Q: The target is an SH3 domain-containing protein from Pleosporales, and the stretch shown may be just one domain of it.
Target sequence: MSNTPRRPRLQPRPIRVKAIHAFSAQRSSELSLSPGDEIVVCEINEIGWTFGRCLANGRSGWFPITYTEDVGVEMTLERL
Starting antibody, heavy and light variable domains: VH: EVQLVQSGAEVKKPGESLKISCKGSGYTFTNYGIGWVRQMPGKGLEWMGIILPLASVTRYSPSFQGQVTISADKSISTAYLQWSSLKASDTAMYYCARLENLLRGFGFWGQGTLVTVSS VL: DIVMTQSPDSLAVSLGERATINCKSSQSLFRLVLNKNLLAWYQQKPGQPPKLLIYWASTRASGVPDRFSGSGSGTDFTLTISSLQAEDVAVYYCQQSLKTPFTFGQGTKVEIK

In silico complex, binder last:
């Protein structure tokens, strides 16, 4: 039996973006943005619509990626 | 086929107003930003600003903020660049260009509109 | 504003030889959510609008010949024309699309030696 503990693989935290322009949802599938809103990104489609969850209100939906900028990614290296 | 067709050349005097147009066709107009670029005679490219037609968001280069107005009419798939009072220093070629999805650069350009402003 | 600086301002290269143009940005052009550097290269021939050659620093646009390639990351980028052809005589511009204003470099004129 190997006694050398295996270090956990680096797992990035969900990528967050911040709204830099206002966007009003036009369909129930879309997410309205107010400047400063932080959104956790789940998916980006090939035409630039992005699915995510707004941290301030918990709502989810599609929004245009060009209306946002990056916030950052935290990486955790700890073994549990 | 994606096309951006600009309005024709203009010869103007200082102090006159002007509105030039950029009509997009062959795509869904509101899905893409339209940028405006100035090129003075013999000079390089200068980014002036952009409109994101979906929510009518405009952003300007500081050099052009307050000097021009960028707008769009979504019902006719047309973006505009306008001056309320032209100066001789506005003499240049003006291009519109479409910002590609996922920030893939400006992939489609209008043919340019030459604006000549002289006393 | 992100300042884009190209070098050299002009360059003469023999037919069939390699042309190399550098572009430096005043800050990183990396967009994490896209995992891409938001740097594009354009070619402009006299009397014509610019033509997109490269986007995302290294991806060739549709219809662009294989002799054009882009490389680099962060703040330092390069356009390479591996075997210069007569039709490649033009002015080349880099541009960032990370944040408005989407600034251009000053341009590099490429001529045949």
């Amino acid at each position: 039996m190997s006694n050398t503990p295996r270090r956990p693989r680096l797992q990035p935290r969900p990528i967050r973006v911040k709204a830099i322009h206002a966007f009003s949802a036009q369909r129930s599938s879309e997410l309205s943005l107010s400047p400063g809103d932080e959104i956790v990104v789940c998916e980006i489609n090939e035409i630039g619509w992005t699915f995510g969850r707004c941290l301030a209100n918990g709502r989810s939906g599609w929004f245009p990626i060009t209306y946002t900028e990056d916030v950052g990614v935290e990486m955790t290296l700890e073994r549990l | 086929e994606v096309q951006l067709v600009q309005s024709g050349a203009e010869v103007k005097k200082p102090g006159e107003s002007l509105k030039i147009s950029c009509k997009g066709s062959g795509y869904t107009f509101t899905n893409y930003g339209i940028g405006w670029v100035r090129q003075m005679p013999g000079k390089g490219l200068e980014w002036m600003g952009i409109i994101l037609p979906l929510a009518s968001v405009t952003r300007y280069s500081p050099s052009f903020q307050g000097q021009v107005t960028i707008s769009a009419d979504k019902s006719i798939s047309t973006a505009y660049l306008q001056w309320s009072s032209l100066k001789a220093s506005d003499t240049a070629m003006y291009y519109c260009a479409r910002l590609e999805n996922l920030l893939r650069g400006f992939g489609f350009w209008g043919q340019g509109t030459l604006v000549t402003v002289s006393s | 504003d992100i300042v884009m600086t190209q070098s050299p301002d002009s360059l003469a290269v023999s037919l069939g030889e390699r042309a190399t143009i550098n572009c430096k940005s005043s800050q990183s052009l990396f967009r994490l959510v896209l995992n891409k550097n938001l740097l594009a290269w354009y070619q402009q021939k006299p009397g014509q609008p610019p033509k997109l050659l490269i986007y995302w620093a290294s991806t060739r646009a549709s219809g662009v010949p294989d002799r054009f390639s882009g490389s680099g990351s962060g703040t330092d980028f390069t356009l390479t024309i591996s075997s210069l052809q007569a039709e490649d005589v033009a002015v080349y511009y880099c541009q960032q699309s990370l944040k408005t204003p989407f600034t251009f470099g000053q341009g590099t004129k490429v001529e045949i030696k």
Every structure and binding effect discussed here comes out of a computation; none was measured. Residues are counted straight along each chain as shown. The starting antibody is the first template. Trial 1 is heavy L54→I. How would you label it with respect to binding: gain, loss, or neutral?

A: Heavy L54 sits in CDR-H2, where it packs against the target's F23 and W49. Label it a loss, by prediction: the variant ranks plainly worse, and the template stays as it is. In the model, I54 still meets F23 but no longer W49, and nearby heavy V57 lets go of Y67. Isoleucine is as greasy as leucine but branches closer to the backbone, so the likely problem is shape rather than polarity.

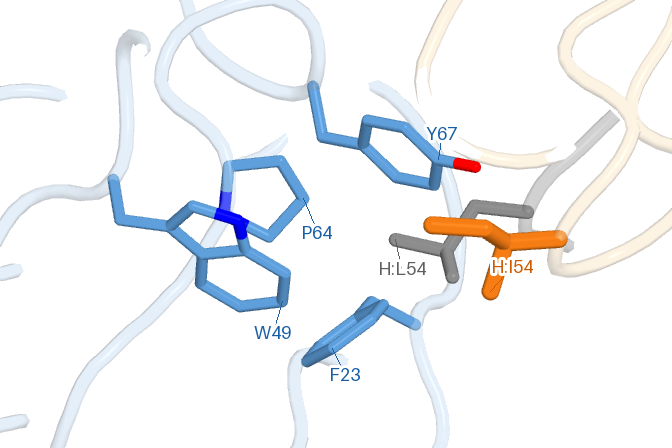
Close-up of heavy L54→I, with the old side chain gray, the new one orange, and the target's F23, W49, P64 and Y67 blue. Here and below, any dashes link polar atoms that lie close in one sampled model; the description keeps to bonds found in a majority of the models.

Q: Trial 2 is heavy A55→V. Could this substitution boost the avidity of the antibody for the target?

A: Heavy A55, also in CDR-H2, lies against the target's Y67 and hydrogen-bonds to it through its own backbone. No, the substitution is predicted to reduce binding, and by a large margin, so the template is unchanged. V55 still rests on Y67, but the backbone hydrogen bond is gone. Around it, heavy L54 loses W49, V57 loses Y67 and L102 loses E46, while heavy L52 gains H21, and N101 and R104 pick up hydrogen bonds to the backbone of I47 and E46. The extra bulk of valine probably shifts the loop, and the new contacts don't appear to make up for it.

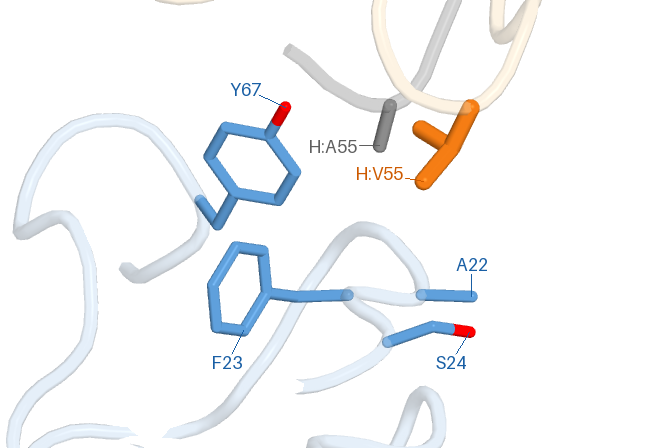
Close-up of heavy A55→V beside the target's A22, F23, S24 and Y67.

Q: Trial 3 puts an acid at the same place: heavy A55→D. Is it affinity-enhancing, affinity-reducing, or neutral toward the target?

A: The template's A55 has the same two contacts with Y67, one through packing and one through its backbone. The prediction is affinity-reducing, again strongly, and the template holds. The model doesn't place this variant reliably, so there are no new contacts to read. One possible reason is that a negative charge lands beside an aromatic ring with no evident partner.

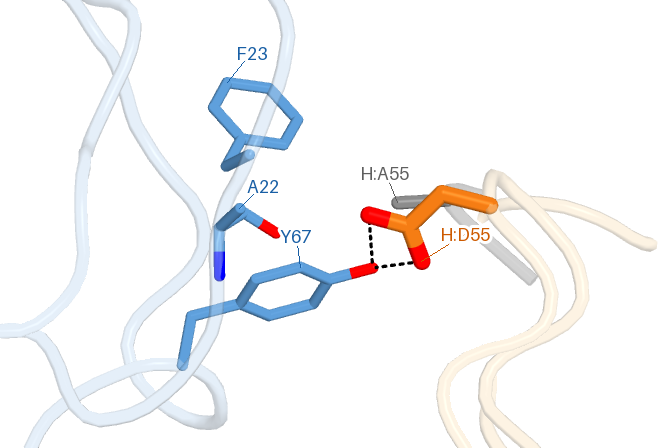
Close-up of heavy A55→D beside the target's A22, F23 and Y67.

Q: Trial 4 combines three substitutions, heavy L52→V/heavy R59→K/light R31→D. Gain, loss, or neutral?

A: Heavy L52 packs on Y67. Heavy R59 packs on H21 and hydrogen-bonds to it and to the backbone of I20. Light R31, in CDR-L1, forms a salt bridge with the target's D70, hydrogen-bonds to T68 and its backbone, and lies along E69. Predicted loss, and a large one; the template stays. No dependable pose comes with it, so the damage can't be divided among the three. The light-chain change is an obvious suspect, since it sets a negative charge against the acidic E69 and D70, but this trial doesn't isolate it.

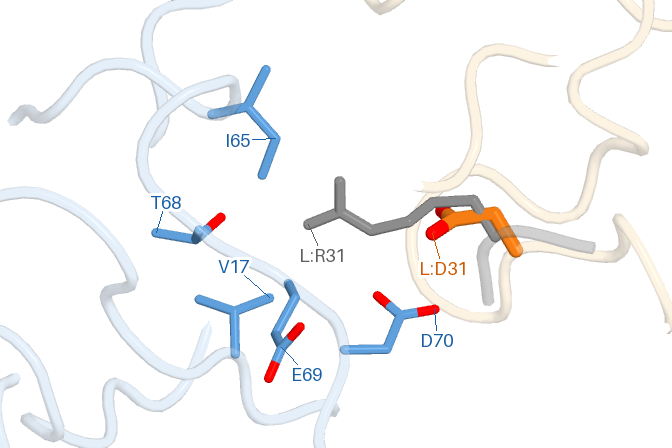
Close-up of light R31→D, laid onto the earlier design's pose, with the target's V17, I65, T68, E69 and D70.

Q: Trial 5 is heavy N101→I. Could it boost avidity?

A: Heavy N101 is in CDR-H3 and packs on the target's I47. No, the prediction is that it weakens binding severely, so the template is kept. On paper a greasy side chain might suit I47, yet the model can't settle on how this variant would sit. The contacts therefore leave the result unexplained.

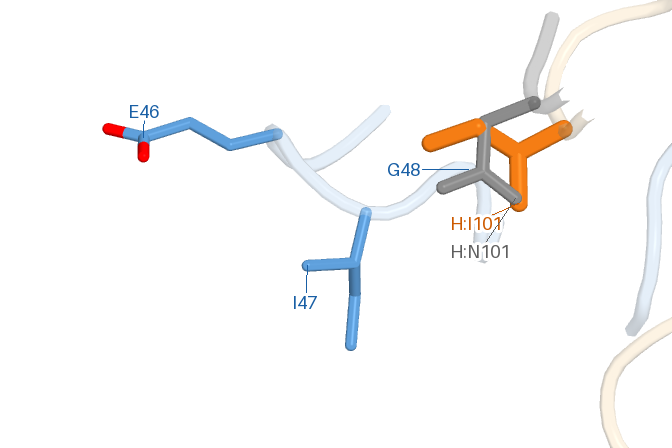
Close-up of heavy N101→I beside the target's E46, I47 and G48.

Q: Trial 6 is heavy L52→V/heavy L54→I/light L34→I. How would you classify it: affinity-enhancing, affinity-reducing, or neutral?

A: In the template, heavy L52 packs on Y67, heavy L54 covers F23 and W49, and light L34 makes only slight contact with I44. The combination is predicted to be strongly affinity-reducing, and the template survives. Its pose is too uncertain to list contacts. All three swap leucine for a side chain branched nearer the backbone, and L54→I alone was already a predicted loss, so poorer fit is a fair guess. How much each change contributes stays open.

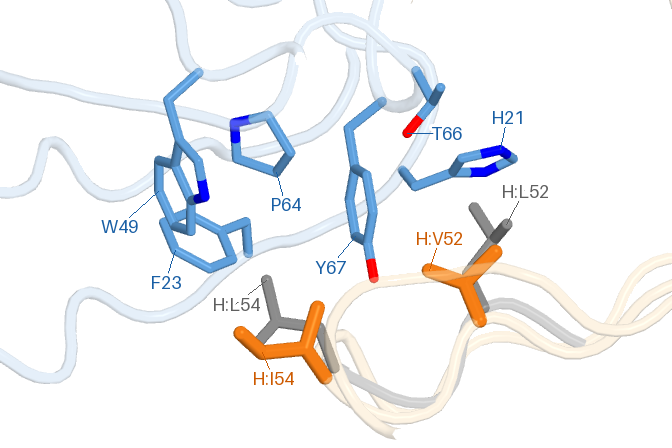
Close-up of heavy L54→I and heavy L52→V, laid onto the earlier design's pose, with the target's H21, F23, W49, P64, T66 and Y67.

Q: Trial 7 is heavy L102→N. What label does it get: gain, loss, or neutral?

A: Heavy L102, in CDR-H3, packs on the target's E46 and G48. Loss, according to the prediction, plain rather than drastic; the template doesn't change. N102 gives up both packing contacts and instead hydrogen-bonds to the backbone of N45, while light L34 gains some contact with I65. The likely reading is that one polar bond doesn't repay the greasy surface lost.

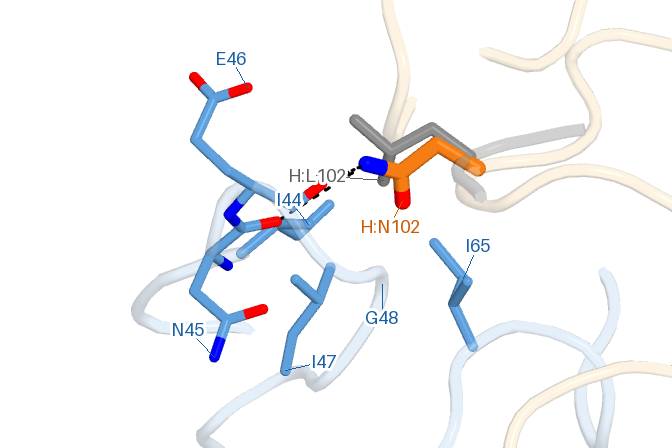
Close-up of heavy L102→N beside the target's I44, N45, E46, I47, G48 and I65.

Q: Trial 8 is heavy L52→N. Could this one boost the antibody's avidity?

A: Heavy L52 packs on Y67. No, the prediction is plainly weaker binding, and the template remains. N52 still touches Y67, but neighboring heavy A55 loses its backbone hydrogen bond to that same tyrosine. Asparagine is shorter and more polar than leucine, and here it seems to surrender greasy contact without finding a hydrogen bond of its own.

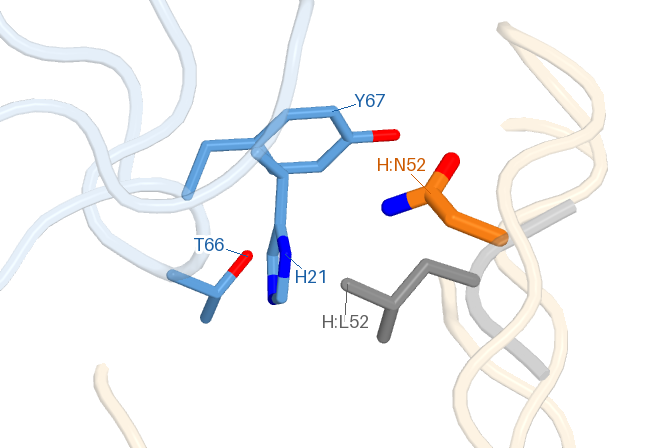
Close-up of heavy L52→N beside the target's H21, T66 and Y67.

Q: Trial 9 is heavy R59→D/heavy L102→N/light V33→N. Enhancing, reducing, or neutral for affinity?

A: Heavy R59 holds H21 and the backbone of I20, and heavy L102 packs on E46 and G48. Light V33, in CDR-L1, sits among I15, V17, V41, I44 and I65, with a backbone hydrogen bond to D70. Affinity-reducing, by a wide predicted margin, so the template carries on. The variant's placement can't be trusted. L102→N was a predicted loss by itself, which may account for part of this; the shares of the other two can't be separated.

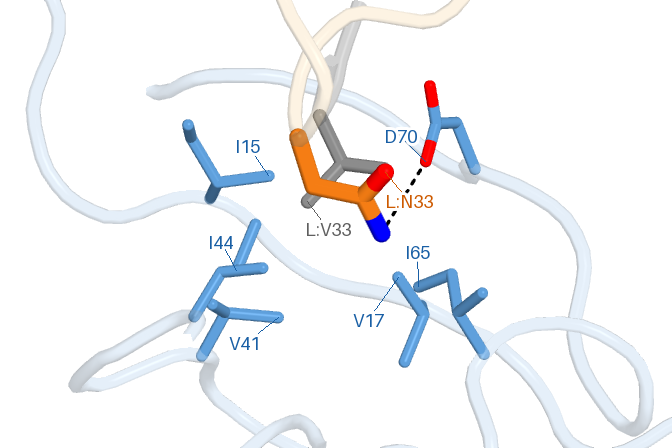
Close-up of light V33→N beside the target's I15, V17, V41, I44, I65 and D70.

Q: Trial 10 is heavy N101→Y/light V33→I/light L34→F. Gain, loss, or neutral?

A: Heavy N101 packs on I47, light V33 fills the greasy patch just described, and light L34 brushes I44. Predicted loss, a large one, and the template is untouched. Once more there is no reliable pose. Each of the three side chains becomes larger, so crowding is a reasonable suspicion, though the model can't show where it would occur.

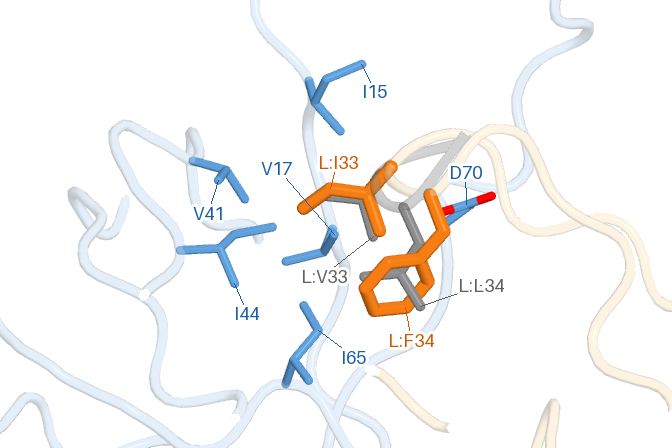
Close-up of light V33→I and light L34→F beside the target's I15, V17, V41, I44, I65 and D70.

Q: Trial 11 returns to CDR-H2 with heavy A55→Q. Could it boost avidity?

A: A55 packs on Y67 and hydrogen-bonds to it through its backbone. Yes, it is predicted to strengthen binding, by a plain margin, and Q55 is carried into the template. The glutamine leaves Y67 and instead packs on F23 and S24, with its side chain hydrogen-bonding to the backbone of S24. Light R31 also gains contact with I65, while heavy L54 loses F23 and heavy L103 loses T66. The probable advantage is length combined with an uncharged polar end, which lets one side chain both pack and hydrogen-bond.

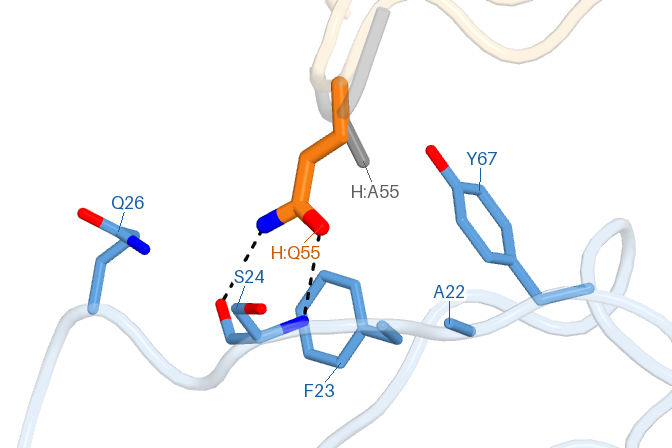
Close-up of heavy A55→Q beside the target's A22, F23, S24, Q26 and Y67.

Q: Trial 12 tests a shorter polar residue there, heavy Q55→S. How does it classify?

A: In the current template, Q55 packs on F23 and S24 and hydrogen-bonds to the backbone of S24. Affinity-reducing, the prediction says, and heavily so; Q55 stays. S55 goes back to Y67, packing on it and hydrogen-bonding to it, but no longer meets F23 or S24. Serine is probably just too short to reach them.

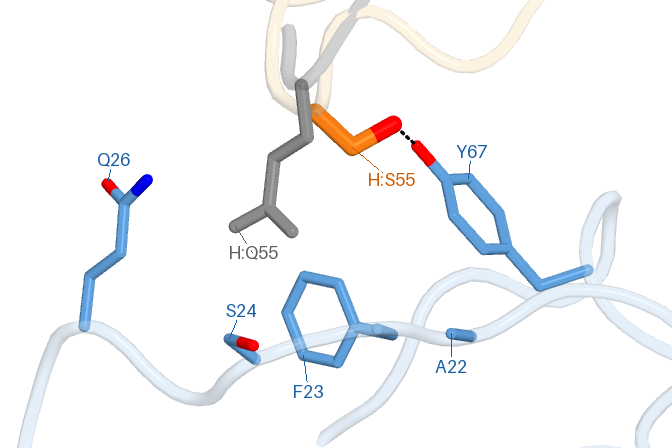
Close-up of heavy Q55→S beside the target's A22, F23, S24, Q26 and Y67.

Q: Trial 13 is heavy L52→Q/heavy R59→N/light V33→S. Gain, loss, or neutral?

A: L52 packs on Y67, and R59 packs on H21 and hydrogen-bonds to it and to the backbone of I20. In this template, light V33 packs on I15, V17, V41 and I44 and keeps its backbone hydrogen bond to D70. Gain, as predicted, of plain size, and all three substitutions join the template. Q52 still packs on Y67 and adds hydrogen bonds to T66 and its backbone. N59 keeps only a hydrogen bond to H21. S33 drops the greasy contacts but bonds to D70 with its side chain as well as its backbone. The new polar bonds may outweigh the lost packing, but which substitution matters most is unknown.

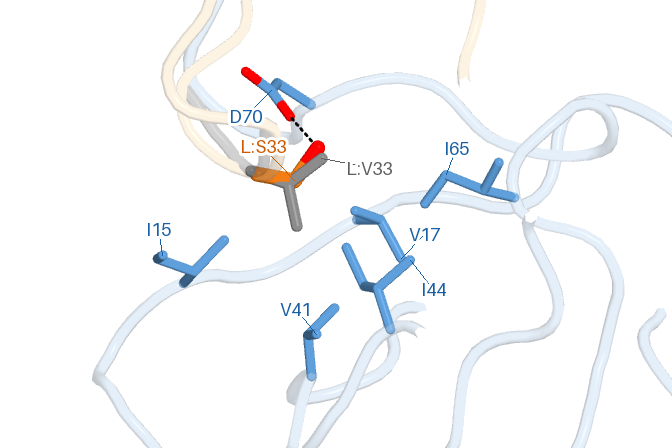
Close-up of light V33→S beside the target's I15, V17, V41, I44, I65 and D70.

Q: Trial 14 is heavy Q52→F/heavy Q55→N/heavy N59→R. Could it boost avidity?

A: Q52 bonds to T66 and packs on Y67, Q55 works on F23 and S24, and N59 hydrogen-bonds to H21. No, binding is predicted to drop by a large margin, and the template is retained. F52 packs on H21 and Y67 but has no bond to T66. N55 reaches the backbone of A22 and packs on Y67, missing F23 and S24. R59 recovers the arginine's earlier contacts with H21 and I20. Heavy L54 regains F23, while light R31 loses I65 and light L32 loses I15. Losing the two glutamines' hydrogen bonds is a likely cause, though the three changes can't be told apart.

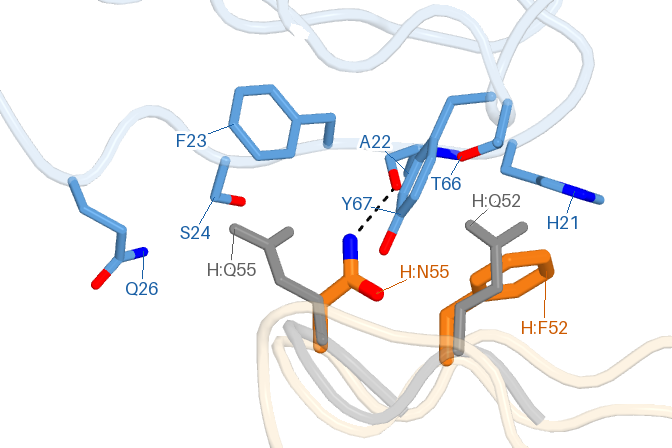
Close-up of heavy Q55→N and heavy Q52→F beside the target's H21, A22, F23, S24, Q26, T66 and Y67.

Q: Trial 15 is heavy L54→S. Enhancing, reducing, or neutral?

A: In this template, heavy L54 packs on W49. The substitution is predicted to be strongly affinity-reducing, so L54 stays. S54 has only a faint contact with Y67, the packing on W49 is gone, and heavy Q52 loses its hydrogen bond to the backbone of T66. A small polar side chain likely can't replace leucine's greasy cover over a tryptophan.

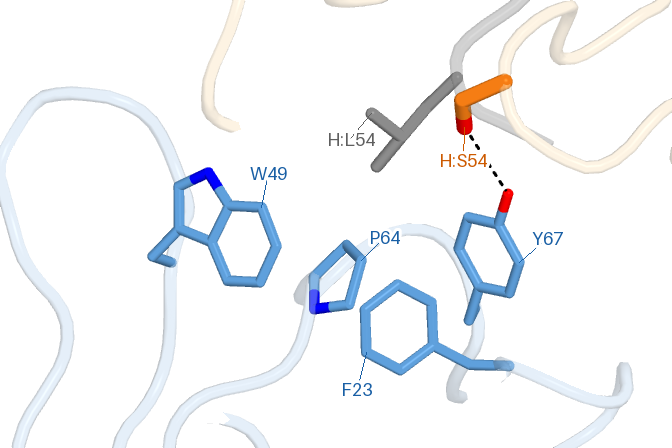
Close-up of heavy L54→S beside the target's F23, W49, P64 and Y67.

Q: Trial 16 is light R31→Y. Gain, loss, or neutral?

A: Light R31 forms the salt bridge with D70, hydrogen-bonds to T68 and its backbone, and packs on I65, E69 and D70. Loss, on the prediction, and a large one; the arginine remains. The variant has no pose worth reading in detail. Still, tyrosine lacks the positive charge needed for a salt bridge with D70, which probably weighs heavily.

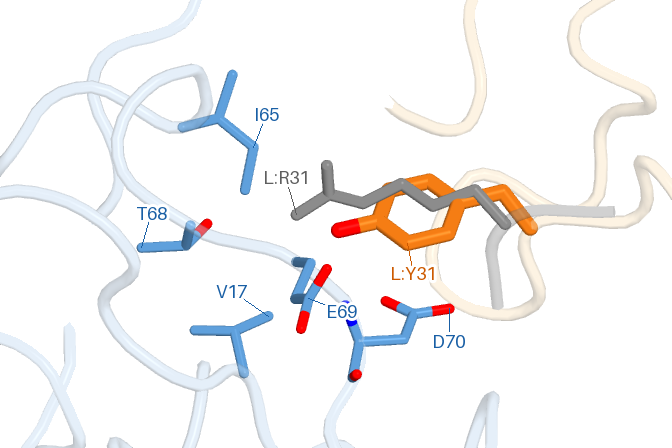
Close-up of light R31→Y, laid onto the earlier design's pose, with the target's V17, I65, T68, E69 and D70.

Q: Trial 17 is heavy L103→M. Could it boost avidity?

A: Heavy L103, in CDR-H3, packs on T66. No, binding is predicted to stay about level, and the template keeps its leucine. M103 touches T66 only lightly. Both side chains are greasy and similar in size, and this seems to be a modest contact to begin with.

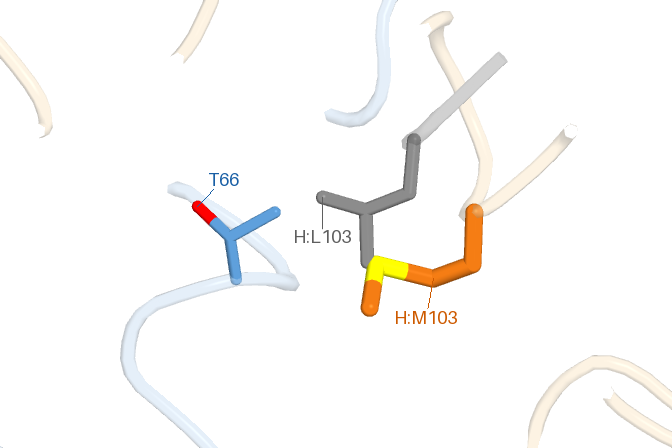
Close-up of heavy L103→M beside the target's T66.

Q: Which design stands as the overall best?

A: The template from trial 13. It differs from the starting antibody by heavy L52→Q/heavy A55→Q/heavy R59→N/light V33→S, and its predicted binding is far better than the start's.
Best design, heavy and light variable domains: VH: EVQLVQSGAEVKKPGESLKISCKGSGYTFTNYGIGWVRQMPGKGLEWMGIIQPLQSVTNYSPSFQGQVTISADKSISTAYLQWSSLKASDTAMYYCARLENLLRGFGFWGQGTLVTVSS VL: DIVMTQSPDSLAVSLGERATINCKSSQSLFRLSLNKNLLAWYQQKPGQPPKLLIYWASTRASGVPDRFSGSGSGTDFTLTISSLQAEDVAVYYCQQSLKTPFTFGQGTKVEIK

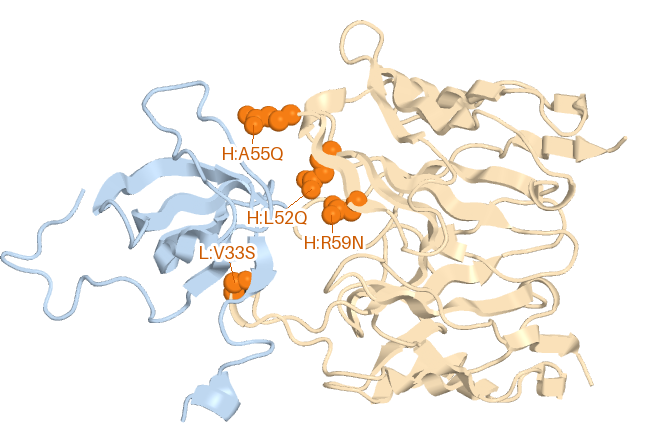
The whole final complex, with the target pale blue, the antibody pale orange, and the side chains that differ from the start shown as orange spheres.

Q: So what does this target want from a binder?

A: The predictions favor a CDR-H2 that mixes reach with grease. Heavy 55 does best with glutamine, long and uncharged, able to meet F23 and S24. Valine, aspartate and serine each fall well short there, and asparagine appears only in a losing combination. Heavy 54 should stay leucine to cover W49, since isoleucine is predicted worse and serine much worse.

At heavy 52, glutamine can bond to T66 while resting on Y67. Asparagine in leucine's place is a predicted loss, and the support for glutamine comes from a trial with two other changes. Heavy 59 is less settled: arginine and asparagine both appear in good templates, each hydrogen-bonding to H21, while lysine and aspartate were tried only in losing combinations.

In CDR-H3, the predictions favor keeping asparagine at heavy 101 near I47, and a greasy residue at heavy 102 against E46 and G48. Heavy 103 tolerates leucine or methionine.

On the light chain, residue 31 calls for arginine, facing the acidic D70 and E69; losing its positive charge is predicted to be costly. Light 33 accepts valine or, alongside other changes, serine, which bonds to D70.

What to avoid, then, is an acid at heavy 55 or opposite the target's own acids, a short side chain where reach is needed, and a branched or small polar one over W49. The doubt is greatest wherever substitutions were tried only together.